# Single substitutions in a nanobody designed against NAD(P)H-hydrate epimerase

The target was an NAD(P)H-hydrate epimerase from Bacillota, or possibly one domain of it: MHFVTGEKMRKIDKYCIENLGIPAIVLMENAALKVLKHLHTDKLKKYIIVAATGNNGGDGLAVARHLITMDKEVKVFILGSLDKTSKCFSINYNILKNMEADIQVIKNQNNINNLKKEIKKGDIVIDSIFGTGLSKSIKGEYKETIKVINKYSKHILSIDIPSGLNCDTGEIYNVCIKANETVTLQLNKKGFLNPNAKDYTGEVLIERIGMPPNIVDIF

The starting binder was a nanobody of 126 residues: QVQLQESGGGLVQAGGSLRLSCAASGSGARILYMGWYRQAPGKEREFVAGIDSDGDTTYADSVKGRFTISRDNAKNTVYLQMNSLKPEDTAVYYCAVTAIEPDPLYPDVLRLSVYWGQGTQVTVSS

Predicted starting complex, target first:
């Protein structure tokens, strides 16, 4: 079992997409289905997804799409600019808009207050804000949103890595989601070896998303 | 489930030595990382030393050159040899273990689990 740095994970992702030809949207769909396995859809009804506009956020939007098709109550809150999104995020965002999903963009304190109200009524919050690409302190609406999620959620599941955790060291930048569970995608992250990271990751579950076995050995 | 048994703490004079050990037991889990942490009264728990399954070691700056971590993979036991002890080394020392084990609901899914020992007191008199 290999534990990888964020840099190595990015190289593996690039190899799969560019050299093997696996479309990025296919990897995202597989990731969403694997996360969905751990969302207790036989028991829970109301899901809150909090997503930024990169590929980690795109994973969360794909999960939201599946939950809607399963007749779940889904509220999506987006952090960041809709003018600057990853391609896979945009694909799932447009599908959710066409499905008339309940989507709000967090721009100010009023939007954060509404997130708080929805979290209090919800069964679980899905953290889809930052993945392995986080490299600096978290500020502004991102920081306040993470604090609200931590304080008011009944249960938190993080996609790939808790937002705010350094994936290489397992230390936090300045604020970090305190997840009950983390579904990490394809490979363990080196930071998860740090025992103190468990305060933020909760239970770490490793799910394969369709990359070749022993892919880490290529690099 | 992994269970941890710590031993080797006690009272020692400054300049002295102690050897801590921590044995991990349990079925179905693969031990990946073993380490030592410590907590002095009124302070946060801090990293002391760690060793992975490949034998790669890391140390806190405050203990480099004085402490040596080692492991016996056959016994799933980690050791911390503490030499040239100082009064500031006084703390409760905790063993921590990171392991991979099958998820009980989805046997094809692996779970990463962290286990902490109960702690052993080390007191260094001046």
């Amino acid at each position: 079992m290999h534990f990888v740095t964020g840099e190595k994970m990015r190289k593996i992702d690039k190899y799969c997409i560019e050299n093997l030809g696996i479309p990025a949207i296919v990897l995202m769909e597989n990731a969403a289905l694997k996360v969905l396995k751990h969302l207790h859809t036989d028991k829970l009804k109301k899901y809150i997804i909090v997503a930024a506009t990169g590929n980690n956020g795109g994973d969360g939007l794909a999960v939201a799409r599946h939950l809607i098709t399963m007749d779940k109550e889904v509220k999506v809150f987006i952090l960041g600019s809709l003018d600057k999104t990853s391609k896979c995020f945009s694909i799932n965002y447009n599908i959710l808009k066409n499905m008339e999903a309940d989507i709000q963009v967090i721009k100010n304190q009023n939007n954060i207050n509404n997130l708080k109200k929805e979290i209090k009524k919800g069964d679980i919050v899905i953290d889809s804000i930052f993945g392995t690409g986080l490299s600096k302190s978290i500020k502004g609406e991102y920081k306040e949103t993470i604090k609200v999620i931590n304080k008011y959620s009944k249960h938190i599941l993080s996609i790939d890595i808790p937002s705010g955790l350094n994936c290489d060291t397992g230390e936090i930048y300045n604020v970090c989601i305190k997840a009950n569970e983390t579904v990490t995608l394809q490979l363990n992250k080196k930071g998860f070896l740090n025992p103190n990271a468990k305060d933020y990751t909760g239970e770490v579950l490793i799910e394969r998303i369709g990359m070749p076995p022993n892919i880490v050995d290529i690099f | 489930q992994v269970q941890l048994q710590e031993s080797g703490g006690g009272l020692v004079q400054a300049g002295g030595s102690l050897r801590l050990s921590c044995a991990a037991s349990g079925s179905g889990a693969r031990i990946l990382y073993m380490g030592w942490y410590r907590q002095a009264p009124g302070k946060e728990r801090e990293f002391v030393a760690g060793i992975d399954s490949d034998g790669d070691t890391t140390y806190a700056d405050s203990v480099k050159g004085r402490f040596t971590i080692s492991r016996d993979n056959a016994k799933n036991t980690v050791y911390l040899q503490m030499n040239s002890l100082k009064p500031e080394d006084t703390a409760v020392y905790y063993c921590a273990v990171t392991a991979i084990e099958p998820d009980p609901l989805y046997p094809d899914v692996l779970r990463l689990s962290v286990y902490w020992g109960q702690g052993t007191q080390v007191t260094v008199s001046s």

The site combined a strand running from Glu203 to Glu207, a helical patch bearing Phe192, Leu193, Pro195 and Lys198, the helical residues Lys37 and His38, and the target's N-terminal loop. The nanobody's CDR3 paired with the strand, backbone to backbone, while CDR1 and the framework helped it cover the patch. Numbering is sequential along each chain and follows no antibody convention.

Every structure and binding outcome described here was computed rather than measured. Each mutant was made from, and compared with, the best design up to that point, called the template.

## Tyr33→Arg

Tyr33, in CDR1, rested against the target's Leu193 and Pro195. Modelling Tyr33→Arg suggested poorer binding, and the template was kept. The mutant could not be placed reliably on the target. A flexible, charged side chain was probably a poor substitute for a ring on this nonpolar surface.

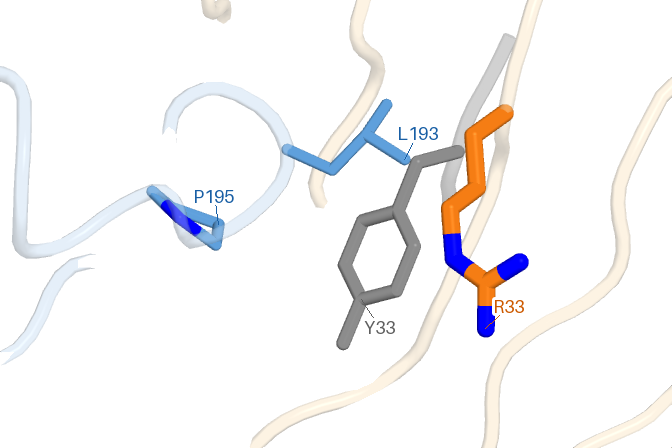
Tyr33→Arg, with the old side chain in gray, the new one in orange and the target's Leu193 and Pro195 in blue. The close-ups each come from a single predicted structure, whose polar contacts are dashed; the description keeps to bonds found in a majority of the models.

## Val114→Arg

Val114, in CDR3, touched the target's Pro195 and Lys198. With arginine there, the binder was predicted to fall far short of the template. No dependable pose emerged, but arginine would plausibly have crowded the proline and brought a positive charge close to the lysine.

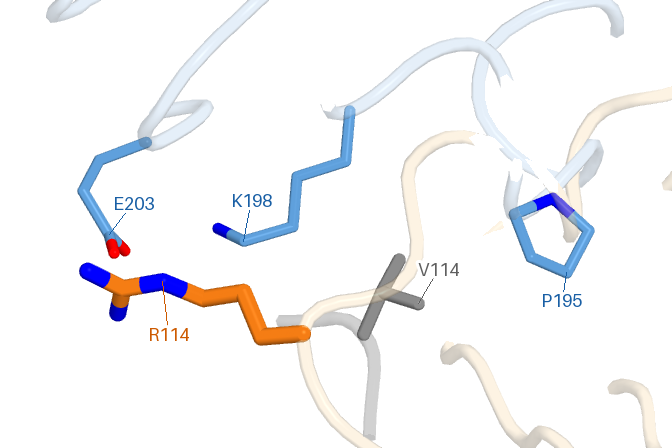
Val114→Arg, laid onto the template's pose, with the target's Pro195, Lys198 and Glu203.

## Thr98→Val

Thr98, in CDR3, lay against the target's Leu193 and hydrogen-bonded to its backbone. For predicted binding, Thr98→Val was highly beneficial, and this mutant became the template.

Val98 gave up the hydrogen bond but touched both Leu193 and Pro195. Valine has nearly the shape of threonine, with a methyl in place of the hydroxyl. A buried hydroxyl must shed its water, and the hydrogen bond may have repaid that cost poorly, whereas the methyl extended a hydrophobic contact.

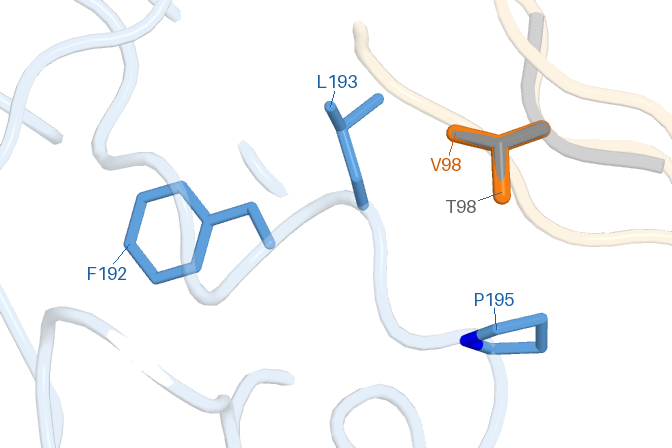
Thr98→Val beside the target's Phe192, Leu193 and Pro195.

## Arg111→Tyr

Arg111, in CDR3, formed a salt bridge with the target's Glu203 and lay along Leu205. Introduced here, tyrosine was a large setback for predicted binding. The mutant's position on the target was uncertain. Loss of the charge pair was a likely cause, since tyrosine offers nonpolar surface but no positive charge.

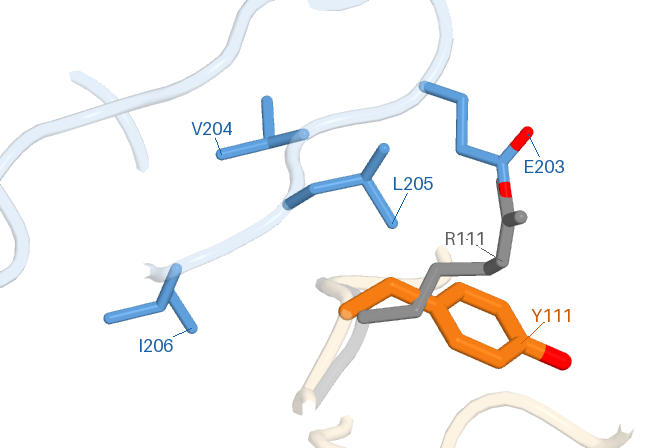
Arg111→Tyr against the target strand from Glu203 to Ile206.

## Val109→Trp

Val109, in CDR3, also contacted the target's Leu205. Calculations on Val109→Trp suggested much poorer binding. They yielded no trustworthy arrangement of the complex, perhaps because the bulky indole could not fit while the neighboring backbone stayed paired with the strand.

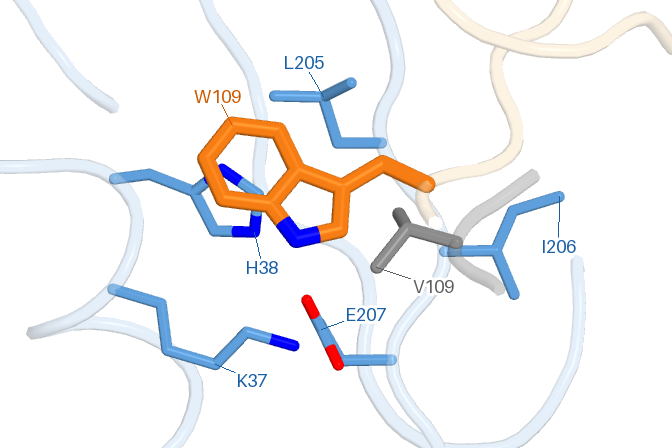
Val109→Trp near the target's Lys37, His38, Leu205 and Glu207.

## Ile100→Glu

Ile100, in CDR3, leaned on the target's Met1 and Ile206. With Ile100→Glu included, the binder was expected to outbind the template, and the substitution was carried forward alongside Val98.

Glu100 only grazed the target's His2 and Asn188, but contacts changed elsewhere. The binder's Arg30 now lay against His2 and hydrogen-bonded to it, and Leu32 exchanged the target's Phe3 for Leu193. The binder's Leu112 also left Phe3, and Tyr106 lost a hydrogen bond to the backbone of the target's Lys37. The benefit may have come from this resettling, although no single contact clearly explained it.

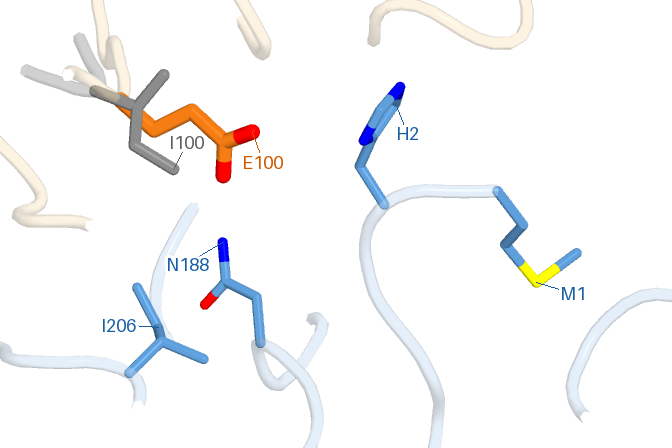
Ile100→Glu among the target's Met1, His2, Asn188 and Ile206.

## Arg30→Asn

Arg30, in CDR1, touched the target's His2 and shared a hydrogen bond with it. For modelled binding, Arg30→Asn was neutral, and arginine was retained. The shorter asparagine lost His2 and merely brushed Met1, which implied that the hydrogen bond to the target's N-terminus was worth little.

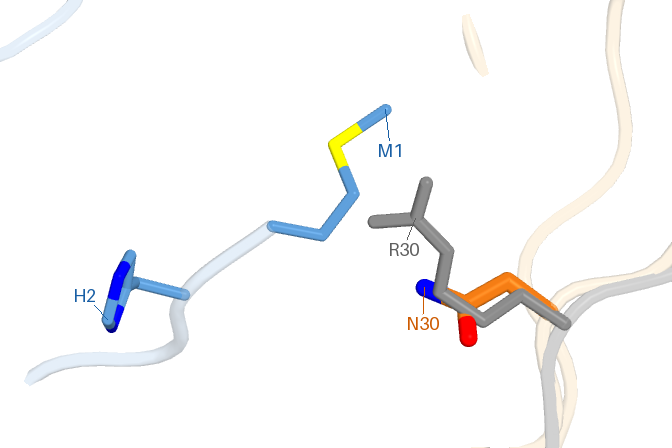
Arg30→Asn beside the target's Met1 and His2.

## Val109→Thr

In this template, Val109 sat against the target's Leu205 and Glu207. Threonine in its place was computed to be a neutral change and was not adopted. It kept both contacts and added hydrogen bonds to the target's Lys37 and Glu207. Its similar shape presumably preserved the fit, while the new bonds only compensated for those lost to water.

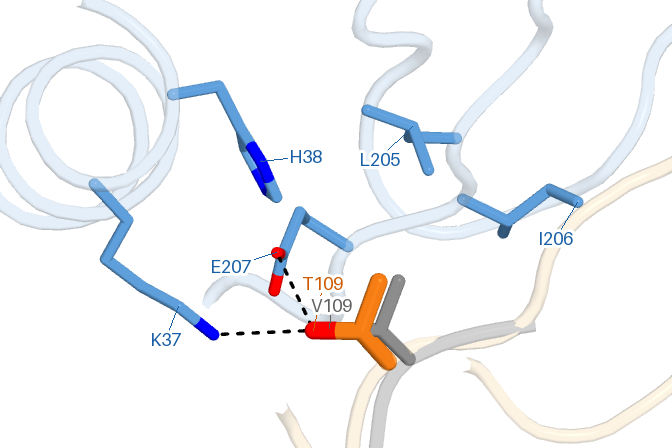
Val109→Thr with the target's Lys37, Leu205 and Glu207.

## Arg111→Pro

Arg111 still paired with the target's Glu203 and covered Leu205. Modelling Arg111→Pro pointed to far poorer binding.

The nanobody shifted on the target, leaving Pro111 against Met1. The binder's Arg30 lost His2, Leu32 replaced Asp52 against the target's Phe3, and both Asp52 and Asp56 formed salt bridges with the target's Lys190. Those bridges evidently did not compensate. Like tyrosine, proline removed the charge that matched Glu203, and its ring may also have distorted the paired backbone on either side.

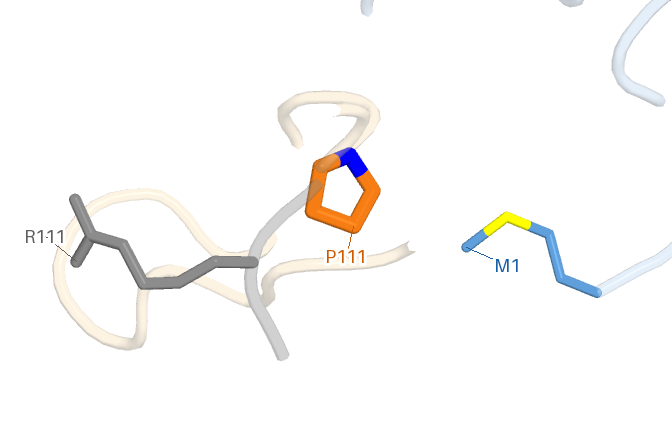
Arg111→Pro near the target's Met1, with the template laid onto the mutant's pose.

## Tyr106→Phe

Tyr106, in CDR3, lay across the target's Lys37 and His38. With phenylalanine there, the binder was predicted to track the template closely, and tyrosine stayed. Phe106 touched the same residues, suggesting that the ring supplied the contact and the hydroxyl was dispensable.

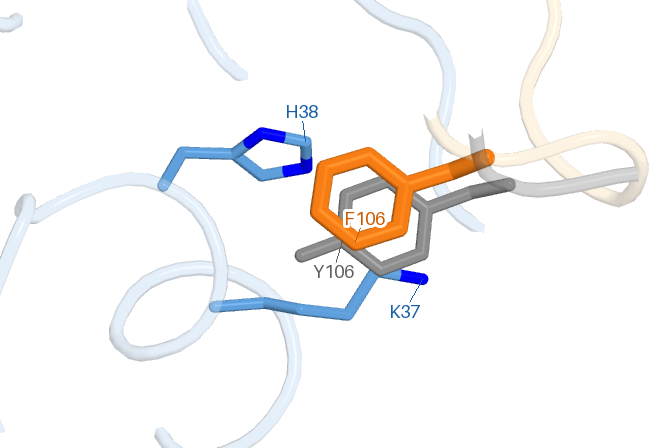
Tyr106→Phe against the target's Lys37 and His38.

## Val109→Leu

Leucine replaced the valine that contacted the target's Leu205 and Glu207. For predicted binding, the substitution was detrimental. Leu109 kept both partners, but the binder's Tyr106 lost touch with the target's Lys37. The longer side chain may have nudged this part of CDR3 away from the helix.

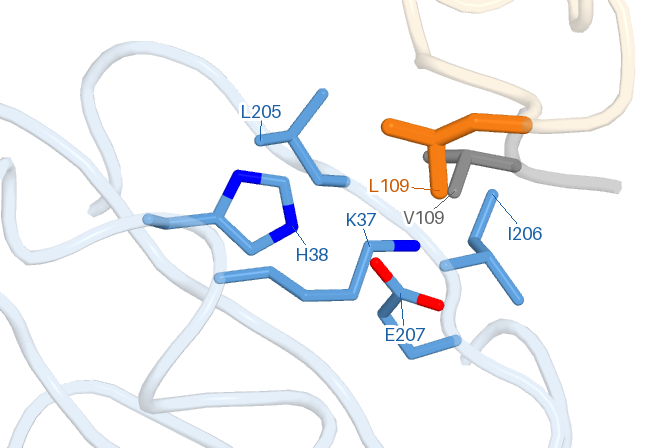
Val109→Leu with the target's Lys37, Leu205 and Glu207.

## Tyr33→Phe

Tyr33 still rested on the target's Leu193 and Pro195. Introducing phenylalanine left computed binding about the same, so the template stood. Phe33 retained Pro195 but not Leu193. Taken with the arginine mutant, this suggested that a ring on the proline mattered more than the hydroxyl.

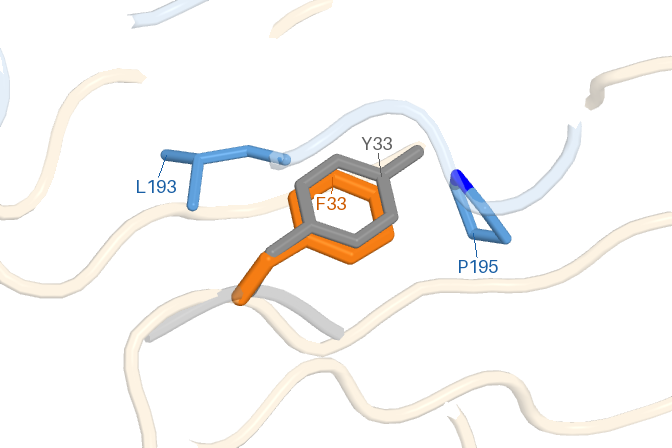
Tyr33→Phe beside the target's Leu193 and Pro195.

## Val109→Ile

Isoleucine preserved the branching of Val109 but added a carbon next to the target's Leu205 and Glu207. The calculations suggested poorer binding. Both contacts survived, and the binder's Arg111 gained packing against Glu203, yet Tyr106 again parted from the target's Lys37. Because leucine behaved similarly and threonine was tolerated, size seemed to be the limit.

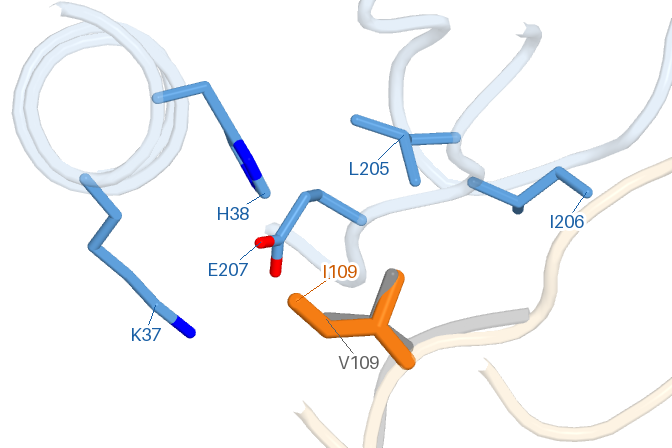
Val109→Ile with the target's Lys37, Leu205 and Glu207.

## Val109→Trp in the Glu100 template

Tryptophan again replaced Val109, which now touched the target's Glu207 as well as Leu205. This mutant was predicted to underperform the template by a wide margin. Once more it had no well-defined binding mode, so the changes accompanying Glu100 had apparently opened no room for an indole.

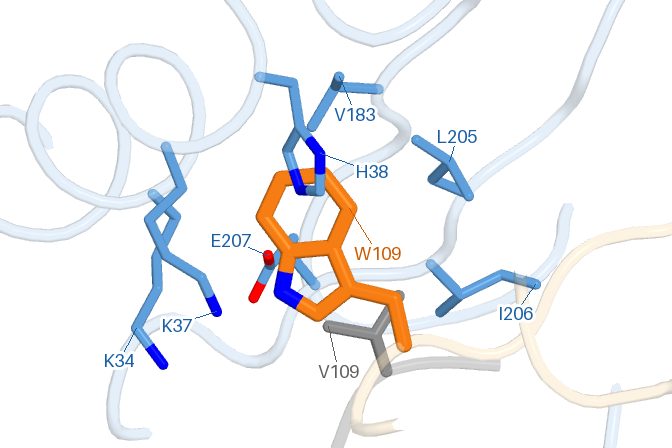
Val109→Trp, laid onto the template's pose, with target residues including Lys34, Lys37, His38, Leu205 and Glu207.

## Leu110→Phe

Leu110, in CDR3, held the target's Ile206 through both packing and a backbone-to-backbone hydrogen bond. For modelled binding, Leu110→Phe was neutral, and leucine was kept. Phe110 lost the packing but preserved the hydrogen bond, so this position probably contributed mainly through its backbone.

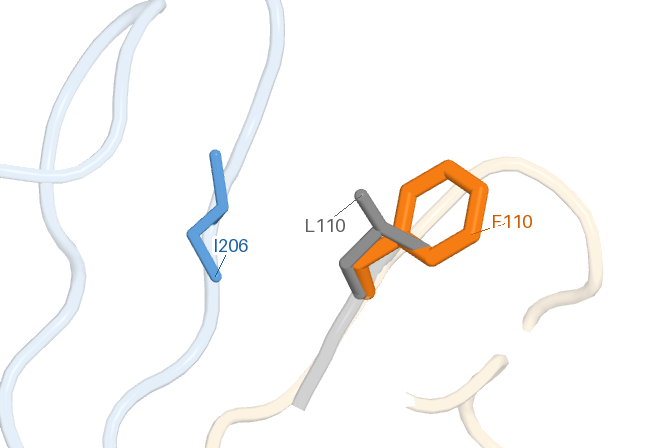
Leu110→Phe beside the target's Ile206.

## Asp52→Tyr

Asp52, in CDR2, touched the target's Phe3. Introduced here, tyrosine was an improvement for predicted binding and was adopted.

Tyr52 kept Phe3 and also reached the target's Lys190 and Leu193, while the binder's Asp56 gained a salt bridge with Lys190. An aromatic ring probably suited the phenyl group, the leucine and the lysine's hydrocarbon stem better than a short carboxylate had, and the new charge pair may have helped.

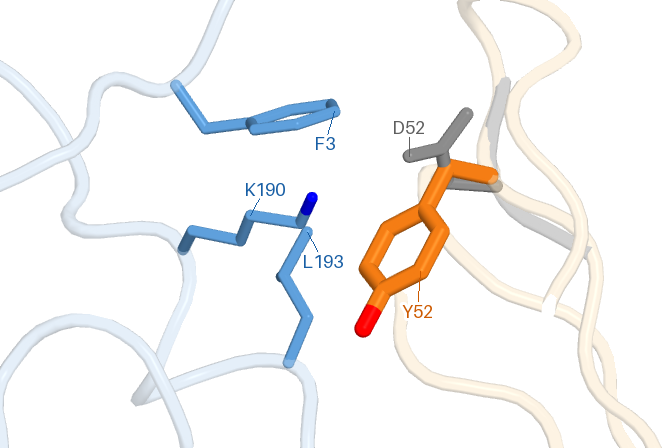
Asp52→Tyr among the target's Phe3, Lys190 and Leu193.

## Asp52→Tyr + Thr98→Val + Ile100→Glu

The best design carried these three substitutions and was predicted to bind far better than the starting nanobody, with a confidently modelled interface. Its sequence was: QVQLQESGGGLVQAGGSLRLSCAASGSGARILYMGWYRQAPGKEREFVAGIYSDGDTTYADSVKGRFTISRDNAKNTVYLQMNSLKPEDTAVYYCAVVAEEPDPLYPDVLRLSVYWGQGTQVTVSS

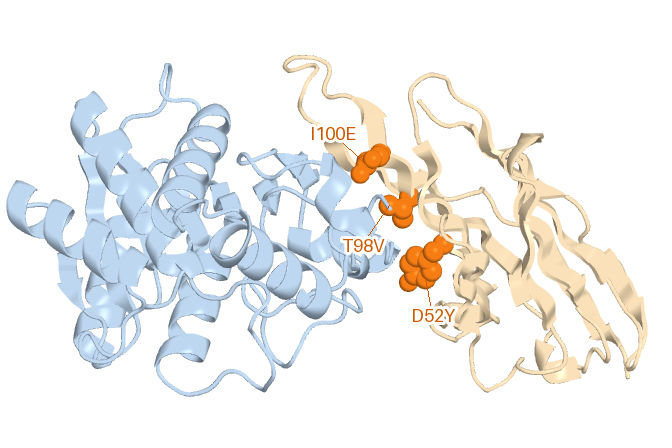
The final complex, with the target in pale blue, the binder in pale orange and the side chains of Tyr52, Val98 and Glu100 as orange spheres.

## What the predictions favored

The predictions favored nonpolar cover for the target's Leu193 and Pro195: valine at binder position 98, an aromatic ring at 33, valine over arginine at 114, and tyrosine at 52 to span Phe3, Lys190 and Leu193. Glutamate was preferred to isoleucine at 100, for less obvious reasons.

Along the target strand, the favored designs kept the backbone hydrogen bonds of binder residues 110 and 112, an arginine at 111 facing Glu203, and a side chain no larger than valine or threonine at 109. Asparagine at 30 and phenylalanine at 106 or 110 were tolerated without gain. The changes to avoid, by these predictions, were arginine on the Pro195 patch, extra bulk at 109 and loss of the positive charge at 111.